Biochemist: The target is a protein called Pathogenicity locus, or possibly one domain of it: MRIPGVGKSIAHDLMNIGYHSVDDLKGEDPEEMYSKLCVFQGGHVDRCVLYVFRCAVYFSENEVHDPELLKWWNWKD

The starting binder is an antibody Fv: VH: QVQLQQWGAGLLKPSETLSLTCAVYGGSGSIPEWSWIRQPPGKGLEWIGEILQSGSTKYNPSLKSRVTMSVDTSKNQFSLKVSSVTAADTAVYFCARVDELTGAMDVWGKGTTVTVSS VL: QSVLTQPPSASGTPGQRVSISCSGSSSFSRHMDVWWYQQLPGTAPKLLIFDDDERPSGVPDRFSGSKSGTSASLAISGLRSEDEADYYCAAELFSEESVVFGTGTKVTVL

Structure prediction before any mutation:
Amino acid sequence: MRIPGVGKSIAHDLMNIGYHSVDDLKGEDPEEMYSKLCVFQGGHVDRCVLYVFRCAVYFSENEVHDPELLKWWNWKD
Amino acid sequence: QVQLQQWGAGLLKPSETLSLTCAVYGGSGSIPEWSWIRQPPGKGLEWIGEILQSGSTKYNPSLKSRVTMSVDTSKNQFSLKVSSVTAADTAVYFCARVDELTGAMDVWGKGTTVTVSS
Amino acid sequence: QSVLTQPPSASGTPGQRVSISCSGSSSFSRHMDVWWYQQLPGTAPKLLIFDDDERPSGVPDRFSGSKSGTSASLAISGLRSEDEADYYCAAELFSEESVVFGTGTKVTVL
Repeated sequence: MRIPGVGKSIAHDLMNIGYHSVDDLKGEDPEEMYSKLCVFQGGHVDRCVLYVFRCAVYFSENEVHDPELLKWWNWKD
Repeated sequence: QVQLQQWGAGLLKPSETLSLTCAVYGGSGSIPEWSWIRQPPGKGLEWIGEILQSGSTKYNPSLKSRVTMSVDTSKNQFSLKVSSVTAADTAVYFCARVDELTGAMDVWGKGTTVTVSS
Repeated sequence: QSVLTQPPSASGTPGQRVSISCSGSSSFSRHMDVWWYQQLPGTAPKLLIFDDDERPSGVPDRFSGSKSGTSASLAISGLRSEDEADYYCAAELFSEESVVFGTGTKVTVL
């Protein structure tokens, strides 16, 4: 599974919370994904991981992408 | 395959503006992302920033006030300007292609030596 | 200031294994991916490892990367004289939204 901003560590995190393919991300809520990861790890997770999740869901839901929206930092609050 | 050629003035006086250009050769289609990196003599690599084909930029916070990058899509060229140079800006400057998925700098120019006189 | 710390030097004899560490301060997260670059004397850097442990086409499998927690490592097995170079790790720091290179390691083949 190769998604912009999702390297090996975050890909492993996604698998641990139940996401094993790009298609599994379609329609998912990044806030819920982030919450699941916090529960799985038993504590706080760097908030930038939420921004990576927002980017990943966008990537999965679209066939054509805006290059700006492939940058995780453009998904900050 | 994709090759990068770079050029620009190599000798500057303090307070002048450094200006370098990088051109893309030997590839198909446009390249979505580019970066500039510098290396002072005998020292390590310092990331200067990146630019998307759209013109959107992101700069090293320590240099941001003096750095401007631009892209000329009609010529397949991208440029770096560093204003108000001092001796601390003496370095070899590299342009590089950035892989959109991994963020890796996977093709590098050969470098341009810039010396700021005292 | 955020820094990726590497040992300044490492050495070995031909055929040996050399390892180079790369560790960050408070800004280096286990979620960040690490790249490694090789710079032969007088040349531009060349991508050696991306995504912590992946090799681009053309990079021999005697180069390997790994990452554990906030620390990453590059290993060179079967050391050869042509491996004498400077090696840099790099990562994208979440807190600064920038790419930072490590301090660099000069590898010497004895």

Where do they meet?

Structural biologist: The heavy chain reaches target R2, P4 and the stretch from E68 to W73. The light chain covers target G7 to D13, Q41, the patch around C48, and R2, W72, W73 and K76. Numbering is sequential along each chain. All structures and binding effects here come from computation, not measurement.

Biochemist: Does heavy L52R + light E54P + light F94Y retain less affinity than the starting template?

Structural biologist: Yes, far less is predicted. Originally, heavy L52 rests against target E68, light E54 pairs with target K8, and light F94 contacts target D46, C48 and W72. The variant has no reliable placement, so no single substitution can be blamed.

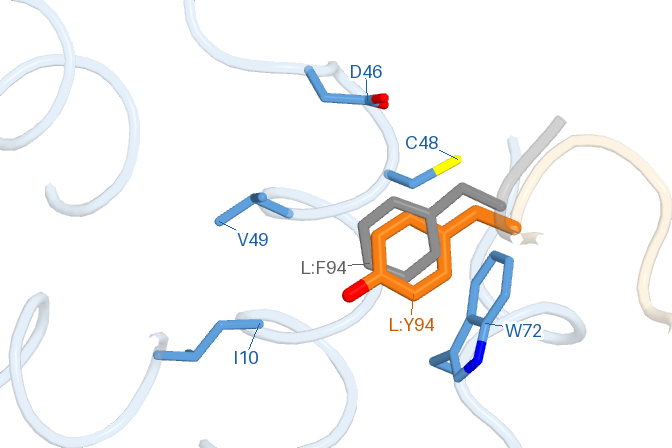
Light F94Y is overlaid on the earlier pose near target D46, C48 and W72, with the old side chain gray, the new orange and target residues blue. Dashes in these pictures mark polar contacts in a single prediction; the text counts only contacts that most of the models share.

Biochemist: Is heavy L101D a stronger binder, a weaker one, or unchanged?

Structural biologist: Much weaker, by prediction. The leucine lies against target R2 and P4, its backbone hydrogen-bonding to R2. The variant's pose is uncertain, but a short, charged aspartate probably suits that snug contact poorly.

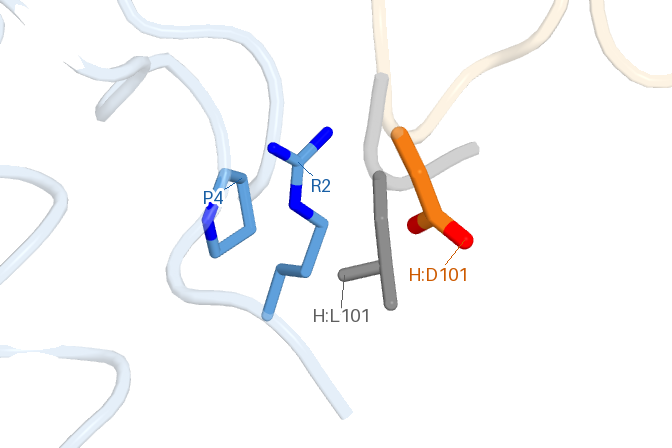
Heavy L101D is shown with target R2 and P4.

Biochemist: Is complex formation favoured or disfavoured by heavy K58R?

Structural biologist: Strongly favoured in the model, and this becomes the template. Both side chains lie against target W73, but arginine's flat guanidinium may stack better on the indole. Elsewhere, heavy L52 gains target K71, while light E92 leaves target W73 and light D33 loses its hydrogen bond to target G7.

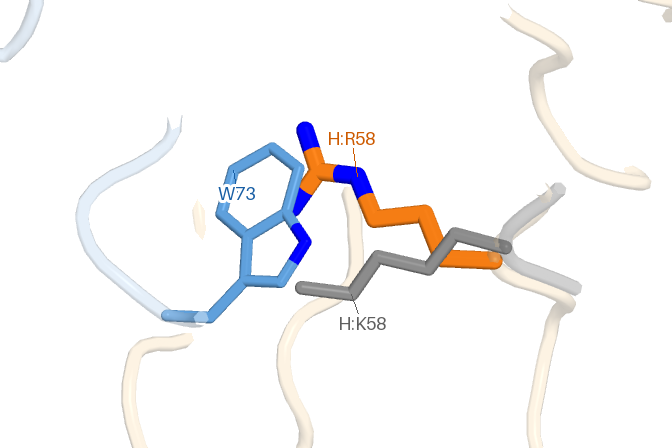
Heavy K58R is shown beside target W73.

Biochemist: Does light F94W retain less affinity than this template?

Structural biologist: No, predicted affinity is about the same, so the template stays. The larger ring keeps target C48 and W72 and adds D46 and V49. Losses may offset that: the backbone hydrogen bond from light R30 to target S9, and the salt bridge from light D33 to target R2.

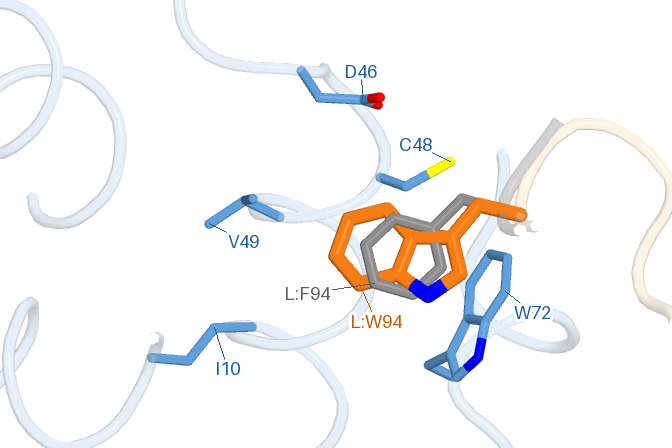
Light F94W is shown among target D46, C48, V49 and W72.

Biochemist: Sort heavy E50K + heavy S54K + light D33T: stronger, weaker or no change?

Structural biologist: Far weaker, as computed. Heavy K50 touches target W73 but brings like charge near K71. Heavy K54 trades a hydrogen bond to target E68 for a salt bridge with D66, and light T33 gives up the bridge to target R2. Repulsion and lost pairing may both contribute.

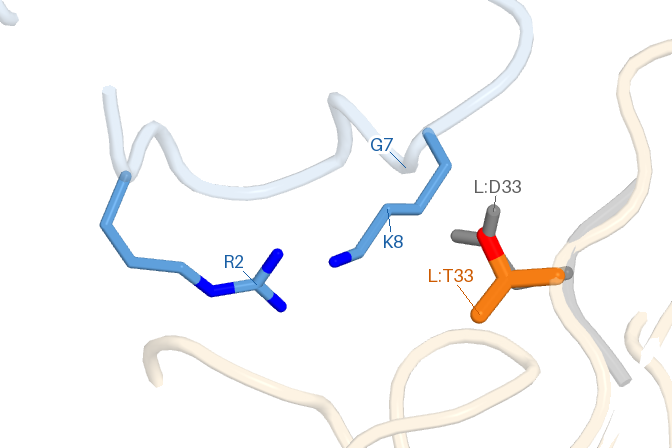
Light D33T is shown with target R2, G7 and K8.

Biochemist: Does heavy S54G + heavy R58N + heavy T102N favour or disfavour the complex?

Structural biologist: The prediction strongly disfavours it. Glycine lacks the hydroxyl that bonded to target E68, and heavy N58 hardly reaches target W73. Heavy position 102 loses only a glancing contact with target R2, although heavy L101 and light D33 also lose their bonds to that arginine.

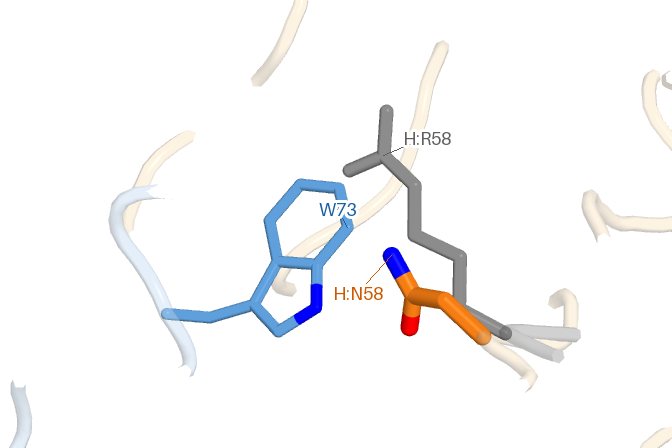
Heavy R58N is shown beside target W73.

Biochemist: Does heavy S54Q + heavy R58Y + light R30H hold less affinity than the template?

Structural biologist: Yes, much less is expected. Light R30 bonds to target S9, D13 and Q41, whereas histidine merely grazes target D46. Heavy Q54 exchanges the hydrogen bond to target E68 for contact with P67. Heavy Y58 meets target K71, W73 and N74, but the added contacts apparently cannot compensate.

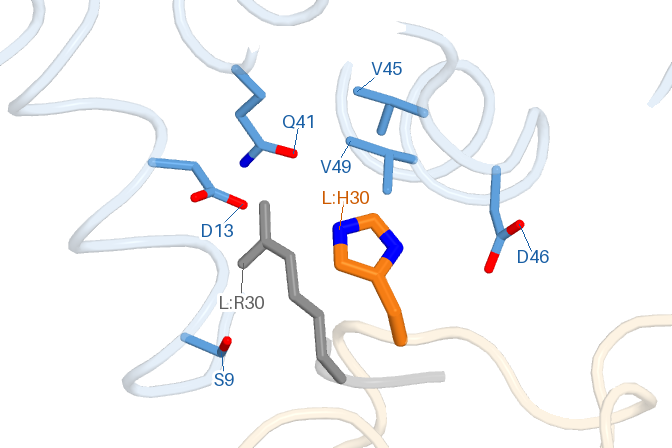
Light R30H is shown with target S9, D13, Q41 and D46.

Biochemist: Where does light R30T fall: stronger, weaker or unchanged?

Structural biologist: Weaker, by prediction. Threonine only brushes target S9, losing the salt bridge to D13 and the hydrogen bonds to S9 and Q41. This patch seems to want a long, positive side chain.

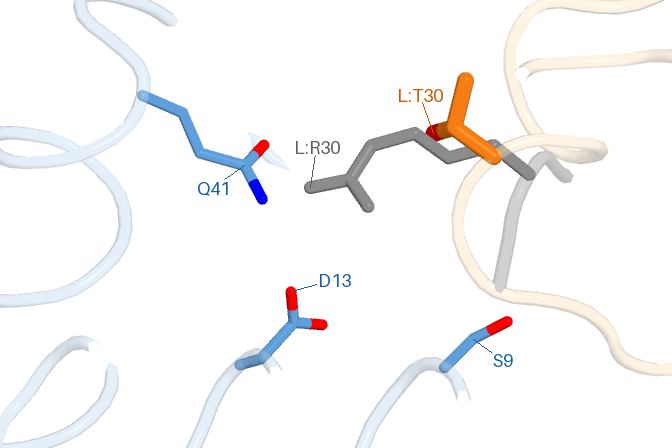
Light R30T is shown with target S9, D13 and Q41.

Biochemist: Is the complex favoured or disfavoured by heavy L52E + heavy R58E + light D51W?

Structural biologist: Heavily disfavoured in the model, with no dependable pose. Judging from the template, heavy E52 would put an acid beside target E68, heavy E58 removes the cation from target W73, and light W51 cannot form a salt bridge with target R2. Any of these could matter.

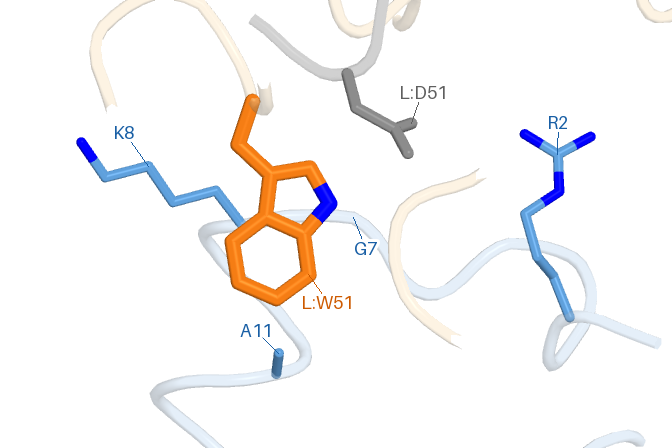
Light D51W is shown near target R2, G7 and K8.

Biochemist: Does heavy G103Y + light H31R + light F94W retain less affinity than the template?

Structural biologist: No, it is predicted to hold more, and all three enter the template. Where glycine made no lasting contact, heavy Y103 nestles among target P4, G5, K71, W72 and W73, hydrogen-bonding to the backbone of L70 and W72. Light R31 turns histidine's hydrogen bond with target D13 into a salt bridge and also bonds to Q41. Light W94 spreads across target I10, D46, C48, V49 and W72. This variant alone cannot divide the credit.

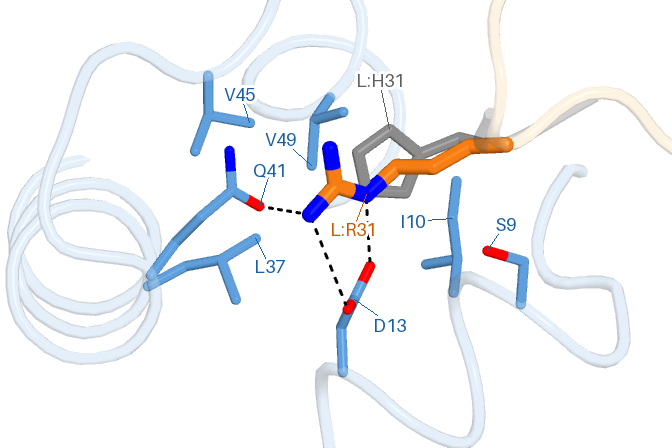
Light H31R is shown with target S9, I10, D13 and Q41.

Biochemist: Which bin takes light D51E: stronger, weaker or no change?

Structural biologist: Essentially no predicted change, so aspartate stays. Either acid pairs with target R2. Light F50 gains contact with that arginine, while heavy L101 loses its backbone bond to it.

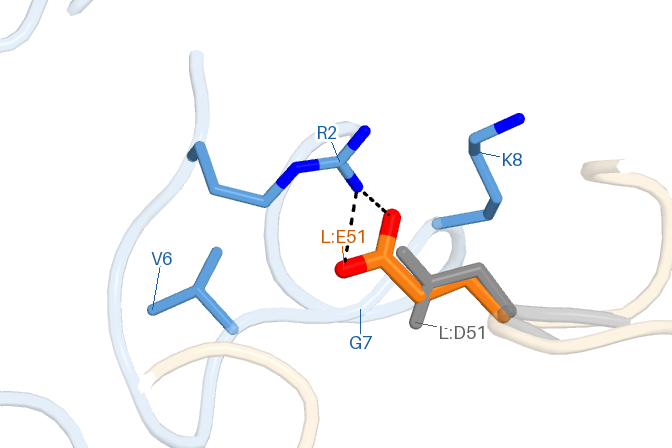
Light D51E is shown near target R2, G7 and K8.

Biochemist: Is complex formation favoured or disfavoured by light R31H?

Structural biologist: Disfavoured, as computed. Histidine touches target I10 and V49 and hydrogen-bonds to D13, but the salt bridge and the bond to target Q41 disappear. This lone reversion shows that arginine contributes in this template, probably through charge and reach.

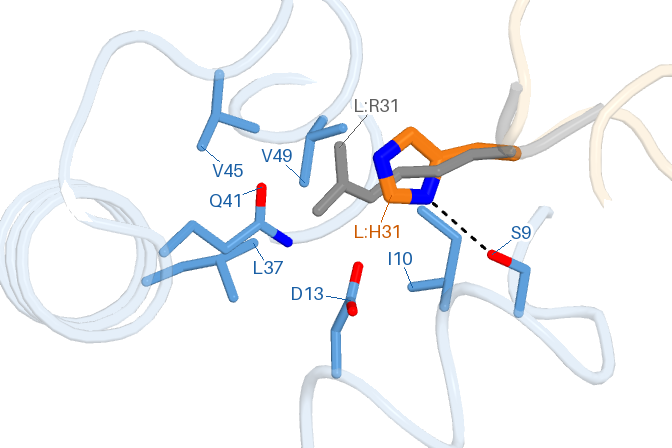
Light R31H is shown with target I10, D13, Q41 and V49.

Biochemist: Does light D33E keep less affinity than the template?

Structural biologist: No, about the same is predicted, and it is not carried forward. Aspartate only skims the surface, while glutamate pairs with target R2 and bonds to the G7 backbone. Light D51 gains bonds to target K8 as light E54 loses packing there. The contacts don't explain why there is no gain.

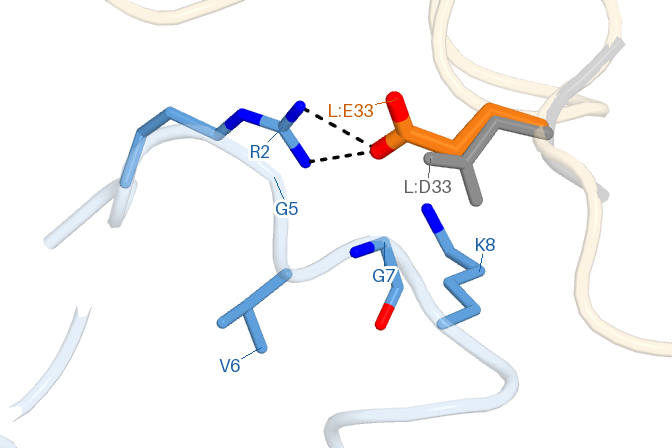
Light D33E is shown with target R2, G7 and K8.

Biochemist: Is heavy L52S stronger, weaker or unchanged?

Structural biologist: Roughly unchanged in the model, so leucine remains. Its packing against target E68 and K71 gives way to a hydrogen bond with E68, plausibly an even trade.

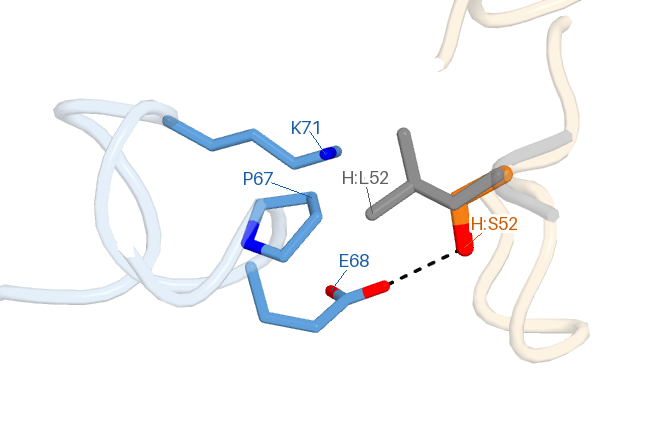
Heavy L52S is shown beside target P67, E68 and K71.

Biochemist: Does light E97Q favour or disfavour the complex?

Structural biologist: Neither; predicted formation is about the same, and the template stands. Glutamine keeps contact with target W73 but loses the salt bridge to K76. That pair may be worth little, as is common when water competes for the charges.

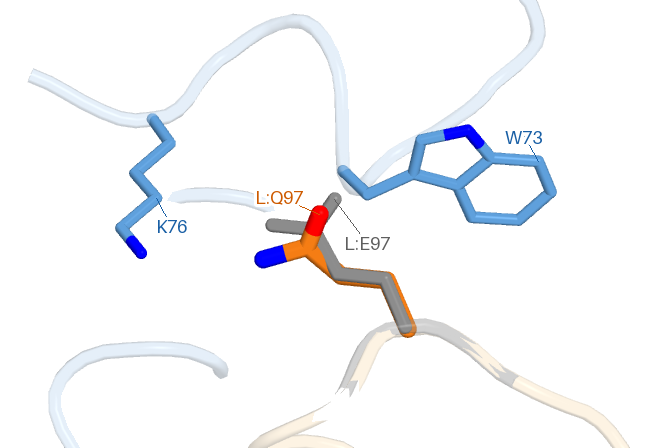
Light E97Q is shown with target W73 and K76.

Biochemist: Does heavy S56K + heavy Y103F + light R31S retain less affinity than the template?

Structural biologist: Yes, far less by prediction. Heavy K56 touches target E68 without serine's hydrogen bond. Heavy F103 keeps most ring contacts but has no hydroxyl for the backbone of target L70 and W72. Light S31 retains target I10 but loses S9, D13 and Q41. Polar bonds vanish at all three sites, so their costs cannot be separated.

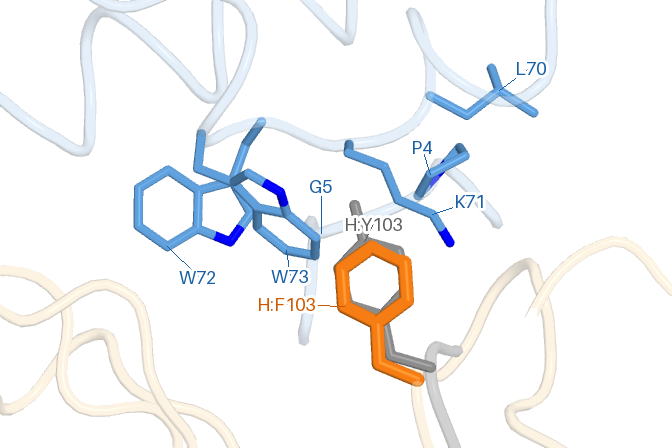
Heavy Y103F is shown among target P4, G5, L70, K71, W72 and W73.

Biochemist: Which design is best overall?

Structural biologist: The one with heavy K58R + heavy G103Y + light H31R + light F94W, predicted with a confident interface to bind far better than the start: VH: QVQLQQWGAGLLKPSETLSLTCAVYGGSGSIPEWSWIRQPPGKGLEWIGEILQSGSTRYNPSLKSRVTMSVDTSKNQFSLKVSSVTAADTAVYFCARVDELTYAMDVWGKGTTVTVSS VL: QSVLTQPPSASGTPGQRVSISCSGSSSFSRRMDVWWYQQLPGTAPKLLIFDDDERPSGVPDRFSGSKSGTSASLAISGLRSEDEADYYCAAELWSEESVVFGTGTKVTVL

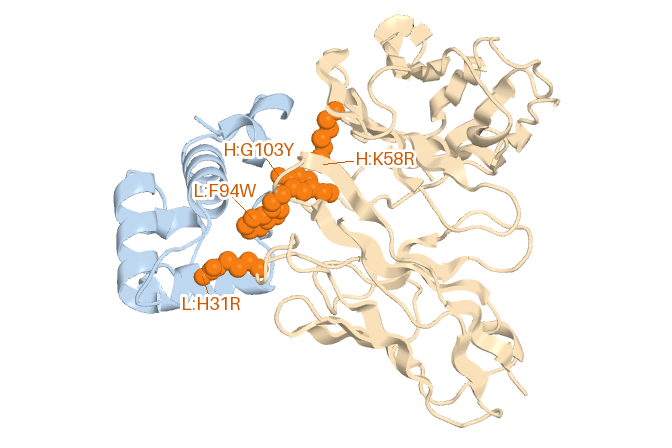
The final complex shows the target in pale blue, the binder in pale orange and side chains that differ from the start as orange spheres.

Biochemist: What does this target want from a binder?

Structural biologist: The predictions most clearly favour arginine at heavy 58, against target W73, and at light 31, facing target D13 and Q41. They also favour keeping leucine at heavy 101, against target R2 and P4. Heavy Y103 and light W94 provide broad aromatic contact, though tyrosine's effect is never isolated and tryptophan alone is neutral. The favoured design retains heavy S54 and S56 for target E68, and light-chain acids for target R2 and K8, with less direct support.

The predictions tolerate serine at heavy 52, glutamine at light 97, and glutamate at light 33 or 51. They argue against aspartate at heavy 101 and against shortening light R31, or light R30 where it holds target D13. More tentatively, they discourage placing like charges beside target E68 or K71.